# A helical minibinder against a polyketide cyclase family protein

Our target is a Micrococcaceae protein of the polyketide cyclase/dehydrase and lipid transport family. The site combines a helical surface with neighboring loops and strands, and a 93-residue minibinder meets it with two helices.

The target sequence: MPTIEESILIHKTPQEVFDYVTAPSSPPEWDTAIIDYRQDDVVPHVGSRSTGTTKVLGRRIEWTVEVREYDPPHRIVSRSVQSPLQFTVAFSTKAQEGGTLFTVRLETESGLGGVFGRIADPLVAAAYARSTRANLETLAEILTEHEK

The starting binder: DEERRRIERRVRNDTAKFVNVIDILVESRRRVRRRGGGSEESEEELAELAEFAAEQEEFFLEQVYDTTGGEDPELIAMAEEVARRQRERFLNA

Backbone model:
């Protein structure tokens, strides 16, 4: 089962990072591949649902996820409940000197199922890991842009 | 202003993602060519990689046009130049 995990140090508190990444408007702002995002609840809870479309390597993946774990400001875990590709995504924060280590973990539960045509699953996973890294850099820029 | 910074961040993000994908495809193409160019299986793999690379280039440029609204000739020209350079890198691998 492919797993992607990327982290970045953000010079904000865990609460500030967590509040932003769980806010209804934020996902398309830092993950540039997300469109049509809609979060049912302003403040998530276990059972909260969100829908959206992600343009992954030129493929449109329409998904619905449901929050399975919610432990602010430390962790939120969501699992797909409707998607051509089943996945679990976790956001977590860890306080460190100078800020917060923010981690995104994506697990695909049953392989990629040919969603990306004939391109091998390990190649797609590697590309997506680097895309996740780029998103984290954008997130850090957004969160520190208005500081000072 | 804030909107200009948002557009620049998004273009920078999309550019990085595109270059990163092409880096992976360049290495994959080198690997296939080292194994044995000329076989029917290798030529099919190379064709699939080439098709995928072309799709990623098209997707990248579409993202830039969407983000800029077609209204920023400098960012569009930069993106098109990046696309041409990455296409050359892939084909010359």
């Amino acid at each position: 089962m492919p797993t992607i995990e990327e982290s970045i140090l953000i010079h904000k508190t865990p609460q500030e990072v967590f509040d932003y990444v769980t806010a209804p408007s934020s996902p398309p702002e830092w993950d540039t591949a997300i469109i049509d995002y809609r979060q049912d609840d302003v403040v998530p809870h276990v059972g909260s649902r969100s829908t959206g479309t992600t343009k992954v390597l030129g493929r449109r993946i329409e998904w619905t996820v449901e929050v399975r774990e919610y432990d602010p400001p430390h962790r939120i875990v969501s699992r797909s409940v409707q998607s051509p590709l089943q996945f679990t995504v976790a956001f977590s924060t860890k306080a460190q000197e100078g800020g917060t280590l923010f981690t995104v973990r994506l697990e695909t539960e049953s392989g990629l199922g040919g969603v990306f045509g004939r391109i091998a699953d390990p190649l797609v996973a590697a590309a997506y890991a680097r895309s996740t890294r780029a998103n984290l850099e954008t997130l850090a820029e957004i969160l520190t842009e208005h500081e000072k | 202003d804030e909107e200009r910074r948002r557009i620049e961040r998004r273009v920078r993000n999309d550019t990085a993602k595109f270059v990163n994908v092409i880096d992976i495809l360049v290495e994959s193409r080198r690997r296939v060519r080292r194994r044995g160019g000329g076989s029917e299986e290798s030529e099919e793999e190379l064709a699939e990689l080439a098709e995928f690379a072309a799709e990623q280039e098209e997707f990248f440029l579409e993202q830039v046009y969407d983000t800029t609204g077609g209204e920023d000739p400098e960012l569009i020209a930069m993106a098109e130049e990046v696309a041409r350079r990455q296409r050359e890198r892939f084909l010359n691998a």

Every structure and binding outcome you will meet is a computed prediction, with nothing measured. Each mutant is built on the best design so far and compared with it.

## The first helix and its surroundings

We begin with N13M+F59H. Binder Asn13 hydrogen-bonds to target Thr32, Asn135, Thr138 and the Ala134 backbone, while Phe59, on the second helix, rests against target Lys55 and Gly58. With both mutations, the binder is predicted to grip far worse. Methionine packs nearby without those hydrogen bonds, and histidine keeps only Gly58. Either change could be responsible.

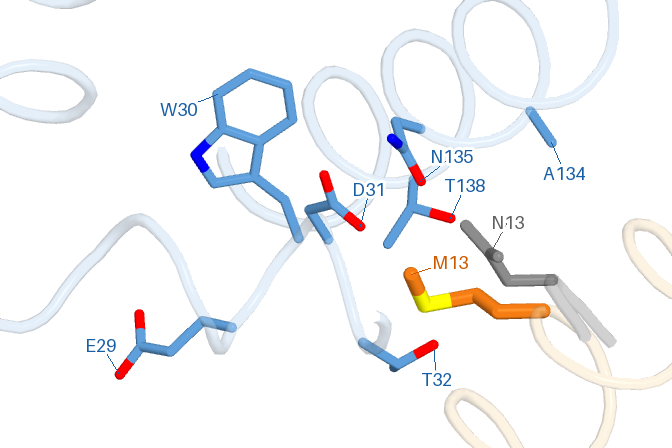
N13M near target Thr32, Asn135 and Thr138, with the old side chain gray, the new one orange and target residues blue. Each close-up shows one of several predicted models, with close polar atoms joined by dashes; some don't hold up in repeat predictions, and the text doesn't count them.

Next is R9F+R10Y. Binder Arg9 lies against target Glu141 and Ile142 and forms a salt bridge with Glu145; Arg10 touches target Thr32 and hydrogen-bonds to the Pro28 backbone. This mutant is expected to show much weaker binding. The model cannot place it reliably, though losing positive charge beside an acidic surface is a plausible cause.

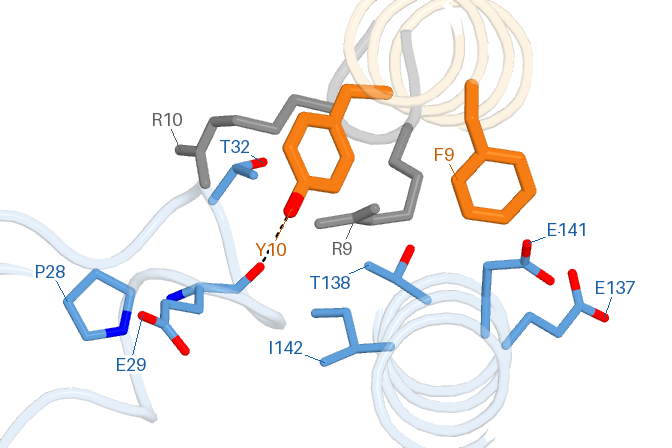
R9F+R10Y near target Pro28, Thr32, Glu141 and Ile142.

E2S replaces a glutamate that only grazes target His146. Binding is assessed computationally as on par with the best design so far. Serine finds no lasting partner, suggesting that this position contributes little.

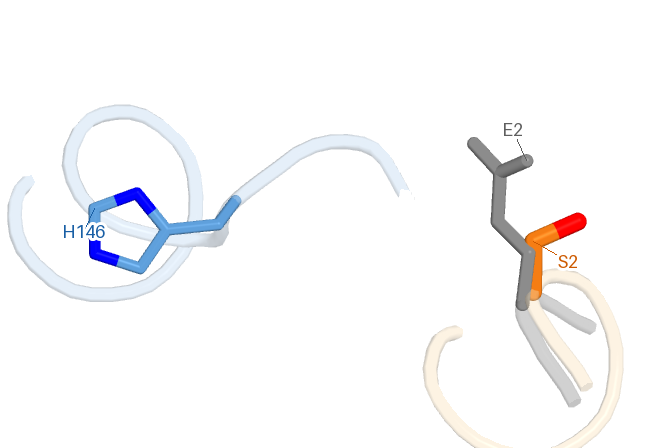
E2S beside target His146.

Now take K17E+L49T. Binder Lys17 hydrogen-bonds to target Thr32 and Asn135 and leans on Ser131 and Ala134; Leu49 has no consistent target contact. The predicted association is strongly disfavored, and no dependable binding arrangement emerges. Glutamate might be repelled by target Asp31, or threonine might unsettle the binder's second helix.

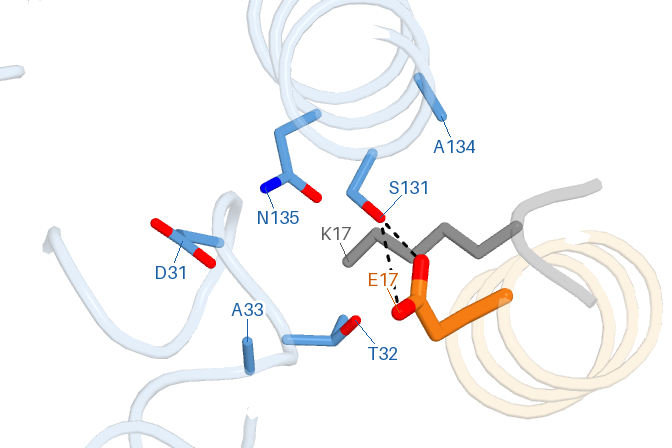
K17E near target Asp31, Thr32 and Asn135.

K17R+V21I changes the same lysine, along with a valine that brushes target Leu57 and Ala127. Modelled recognition is far poorer. Isoleucine packs against Leu57, while arginine touches Ser131 without the lysine's hydrogen bonds. Positive charge alone may not suffice, although the added bulk at 21 could also matter.

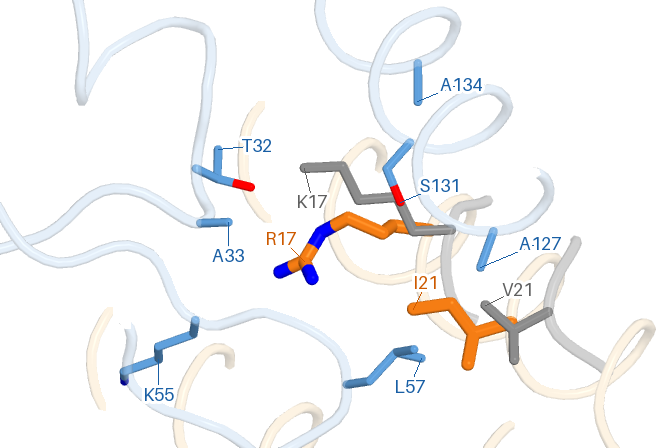
K17R+V21I near target Thr32, Leu57, Ala127 and Ser131.

K17Y changes only the lysine that bonds to target Thr32 and Asn135. This binder is predicted to grip much less well. Tyrosine makes just glancing contacts, and binder Asn13 loses its own bond to Thr32. The ring probably fits this polar spot badly.

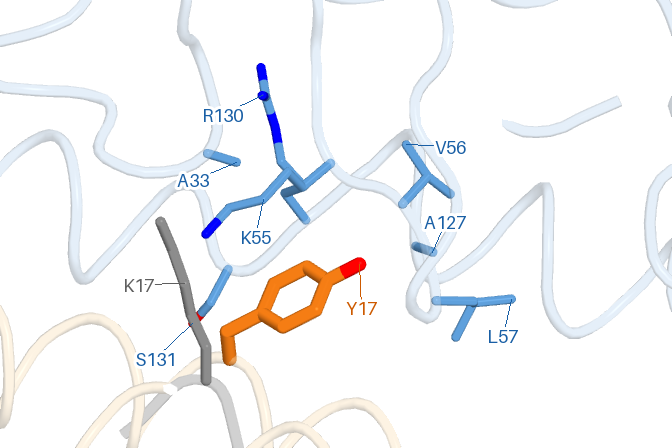
K17Y near target Lys55, Leu57, Ala127 and Ser131.

K17N puts a short amide in that lysine's place. The mutant is predicted to show far weaker binding. Asparagine hydrogen-bonds to target Ser131, but seems to lack the reach for Thr32 and Asn135.

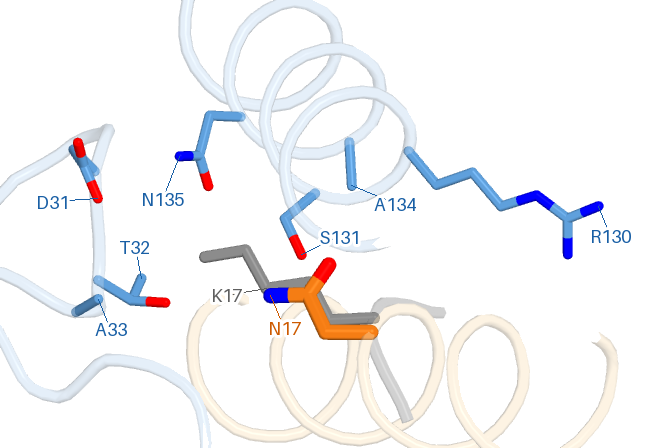
K17N near target Thr32, Ser131 and Asn135.

R9Y replaces the arginine paired with target Glu145. Its computed binding falls far below that of the best design so far. Tyrosine still packs on target Glu141 and Ile142 and hydrogen-bonds to Glu145, but that residue's salt bridges to binder positions 9 and 5 are gone. Packing apparently cannot substitute for charge here.

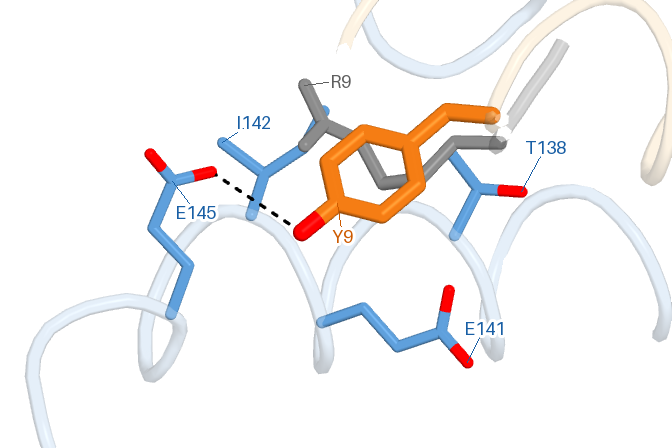
R9Y near target Glu141, Ile142 and Glu145.

K17Q+Q56T changes the lysine again, plus a glutamine that lies against target Leu57 and bonds to its backbone. The modelled association is heavily disfavored. The new glutamine reaches target Asn135 but misses Thr32, and threonine bonds to the target Gly58 backbone instead of Leu57. We cannot divide the cost, but no replacement at 17 has kept both of lysine's polar partners.

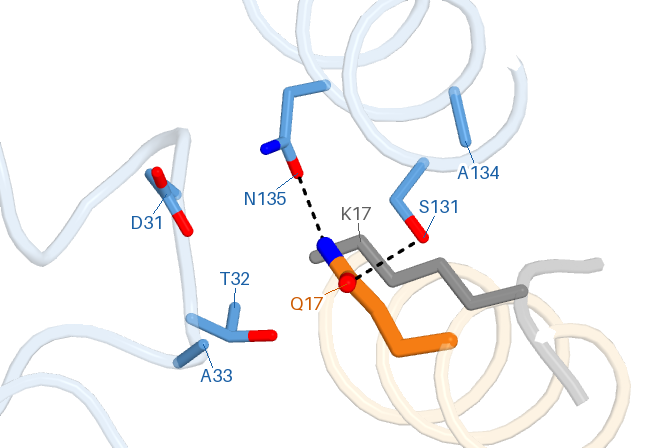
K17Q near target Thr32, Ser131 and Asn135.

## The basic side chains of the target

D23M removes the aspartate that forms a salt bridge with target Arg130. Predicted recognition is about equal to that of the best design so far. Methionine makes no stable contact, so the bridge appears dispensable, as solvent-exposed ion pairs often are.

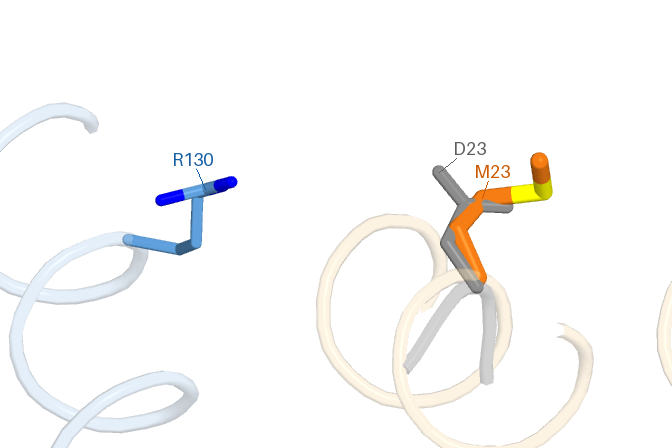
D23M beside target Arg130.

F59Q replaces the ring resting on target Lys55 and Gly58. In the prediction, this binder grips worse. Glutamine keeps only Gly58, and binder Ile24 and Leu25 also lose packing. Like histidine earlier, it misses Lys55, suggesting that a broad nonpolar face suits the lysine's hydrocarbon stem.

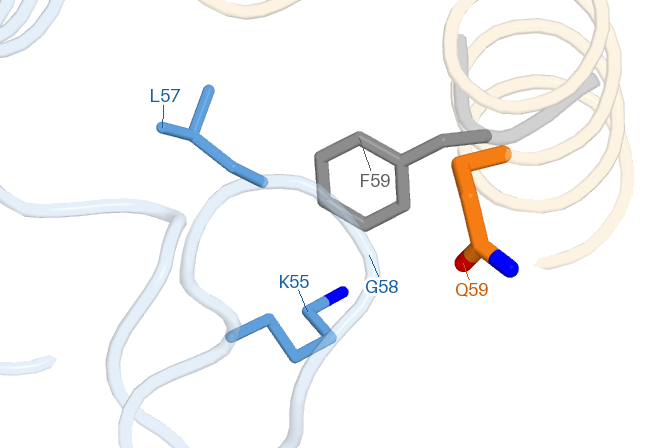
F59Q near target Lys55, Leu57 and Gly58.

E48K reverses the charge of a glutamate that packs and pairs with target Arg118. Its expected binding is on par with that of the best design so far. Lysine hardly touches the arginine, so this salt bridge also seems to add little.

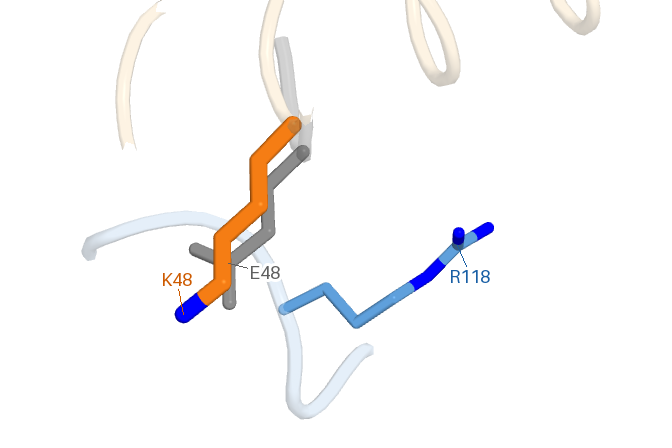
E48K beside target Arg118.

E48A trims that same partner of target Arg118 to a methyl group. Computed binding is stronger, and this mutant becomes the best design so far. Alanine still packs on Arg118, and binder Phe59 gains contact with target Leu57. Lysine gained that contact too without benefit, so the advantage may lie in alanine's compact fit or its preference for helices.

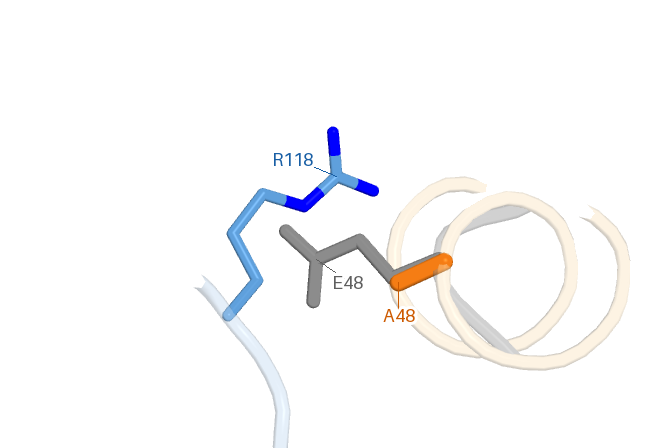
E48A beside target Arg118.

## The middle and edges of the interface

With Ala48 carried forward, we try R10L+L25W. Binder Arg10 bonds to the target Pro28 backbone and touches Thr32, while Leu25 rests on target Leu123. The predicted association is disfavored. Leucine keeps Thr32 but cannot make the hydrogen bond, and tryptophan covers target Ile119 as well as Leu123. The lost bond, the added bulk or both may be to blame.

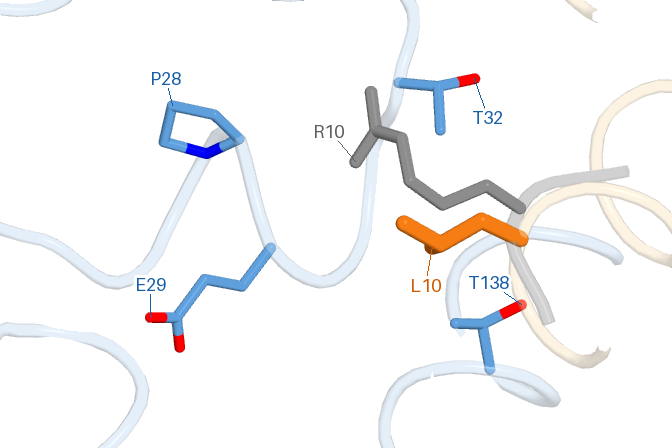
R10L near target Pro28, Glu29 and Thr32.

N20G+V21A shrinks an asparagine lying against target Arg130 and the valine skimming target Leu57 and Ala127. Modelled recognition improves, making this the best design so far. Both new residues make only faint contact, and binder Ser28 now meets target Leu123, while Lys17 and Ile24 lose some packing. The contacts do not explain the gain; perhaps smaller residues let the helix settle more comfortably.

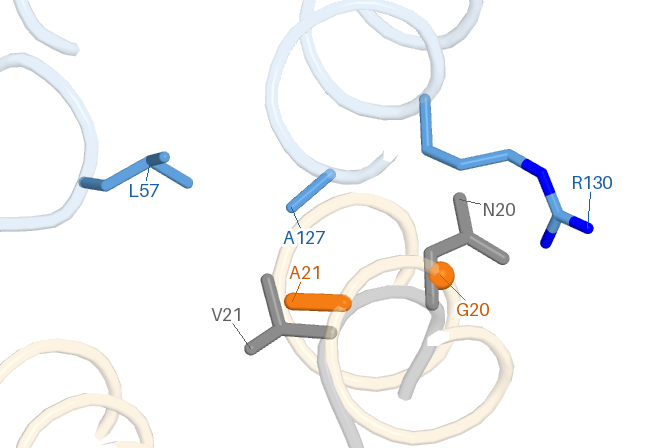
N20G+V21A near target Leu57, Ala127 and Arg130.

Keeping Gly20, Ala21 and Ala48, we turn to R5Q, at an arginine paired with target Glu145. This binder is predicted to grip about the same. Glutamine offers a hydrogen bond instead, which probably suffices while binder Arg9 supplies the charge.

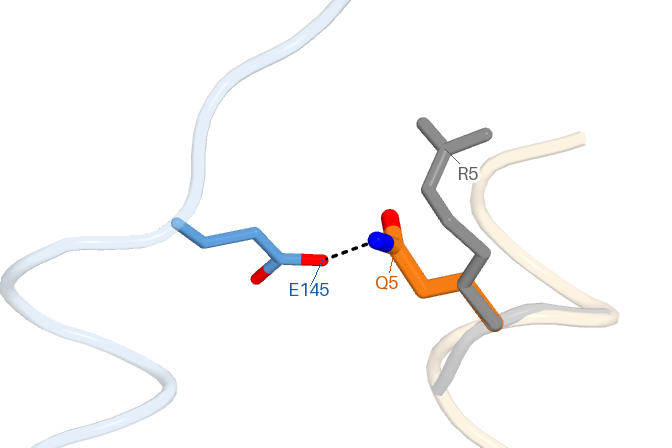
R5Q beside target Glu145.

E51K reverses a glutamate that now forms a salt bridge with target Arg118. The mutant is expected to bind about as well as the best design so far. Lysine sits near the like charge of target Arg59, but new packing, including binder Phe52 against target Phe116, may compensate.

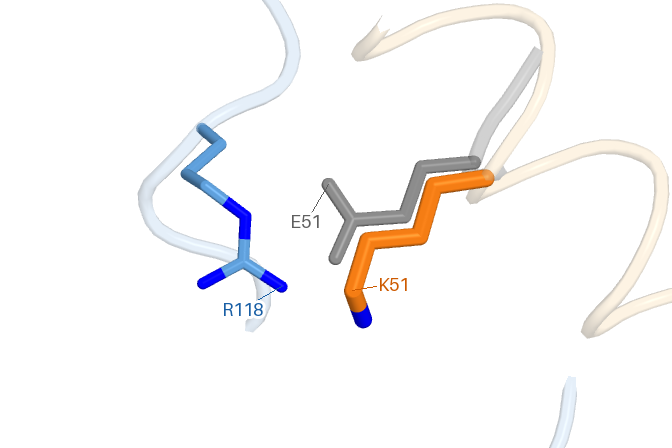
E51K beside target Arg118.

A21V+A48E restores the original residues where alanines brush target Ala127 and rest on target Arg118. Its binding is computed to be weaker. Valine packs on Ala127, and glutamate takes over the Arg118 salt bridge from binder Glu51. This fits a preference for small side chains, without showing what each reversal costs.

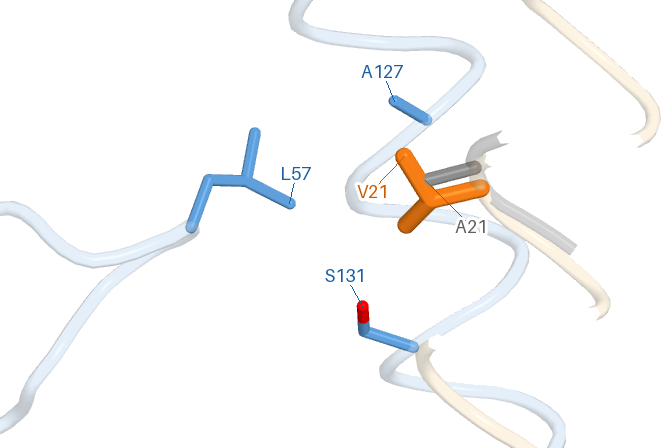
A21V near target Leu57, Ala127 and Ser131.

## What this surface asks of a binder

The overall best carries N20G+V21A+E48A. It is predicted to bind far better than the starting design, through a confidently modelled interface.

Its sequence: DEERRRIERRVRNDTAKFVGAIDILVESRRRVRRRGGGSEESEEELAALAEFAAEQEEFFLEQVYDTTGGEDPELIAMAEEVARRQRERFLNA

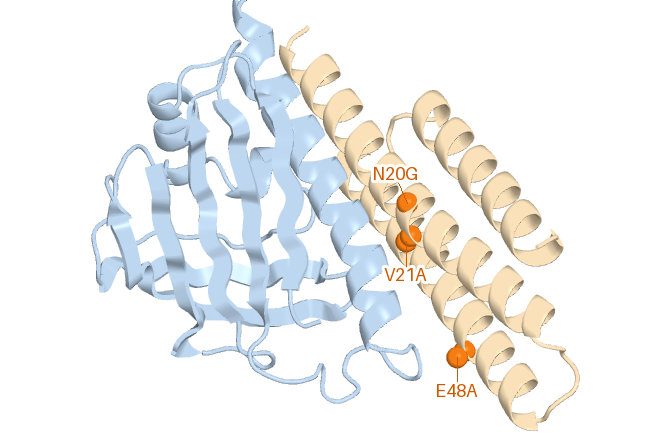
The final complex, with the target pale blue, the binder pale orange and side chains that differ from the start as orange spheres.

The predictions favor a precise polar core on the binder's first helix. Lys17 has the length and charged tip to reach target Thr32 and Asn135, and in the final model Asp31 too. Arg9 supplies positive charge to target Glu145. Asn13 and Arg10 hydrogen-bond around target Thr32 and look worth keeping, though they were only changed alongside other residues.

On the second helix, the models favor the nonpolar ring of Phe59 against target Lys55, Leu57 and Gly58. Binder Phe52 and Gln56 also hold Leu57, though neither was changed alone. Small residues are preferred elsewhere: alanine at 48, facing target Arg118, and glycine and alanine together at 20 and 21. Binder positions 2, 5, 23 and 51 tolerate the changes tried.

The predictions argue against tyrosine at 9, any of the tested replacements for Lys17, and a polar amide at 59. They also warn against valuing every salt bridge alike: target Glu145 seems to need its partner at binder position 9, whereas those at target Arg118 and Arg130 can be given up at little predicted cost.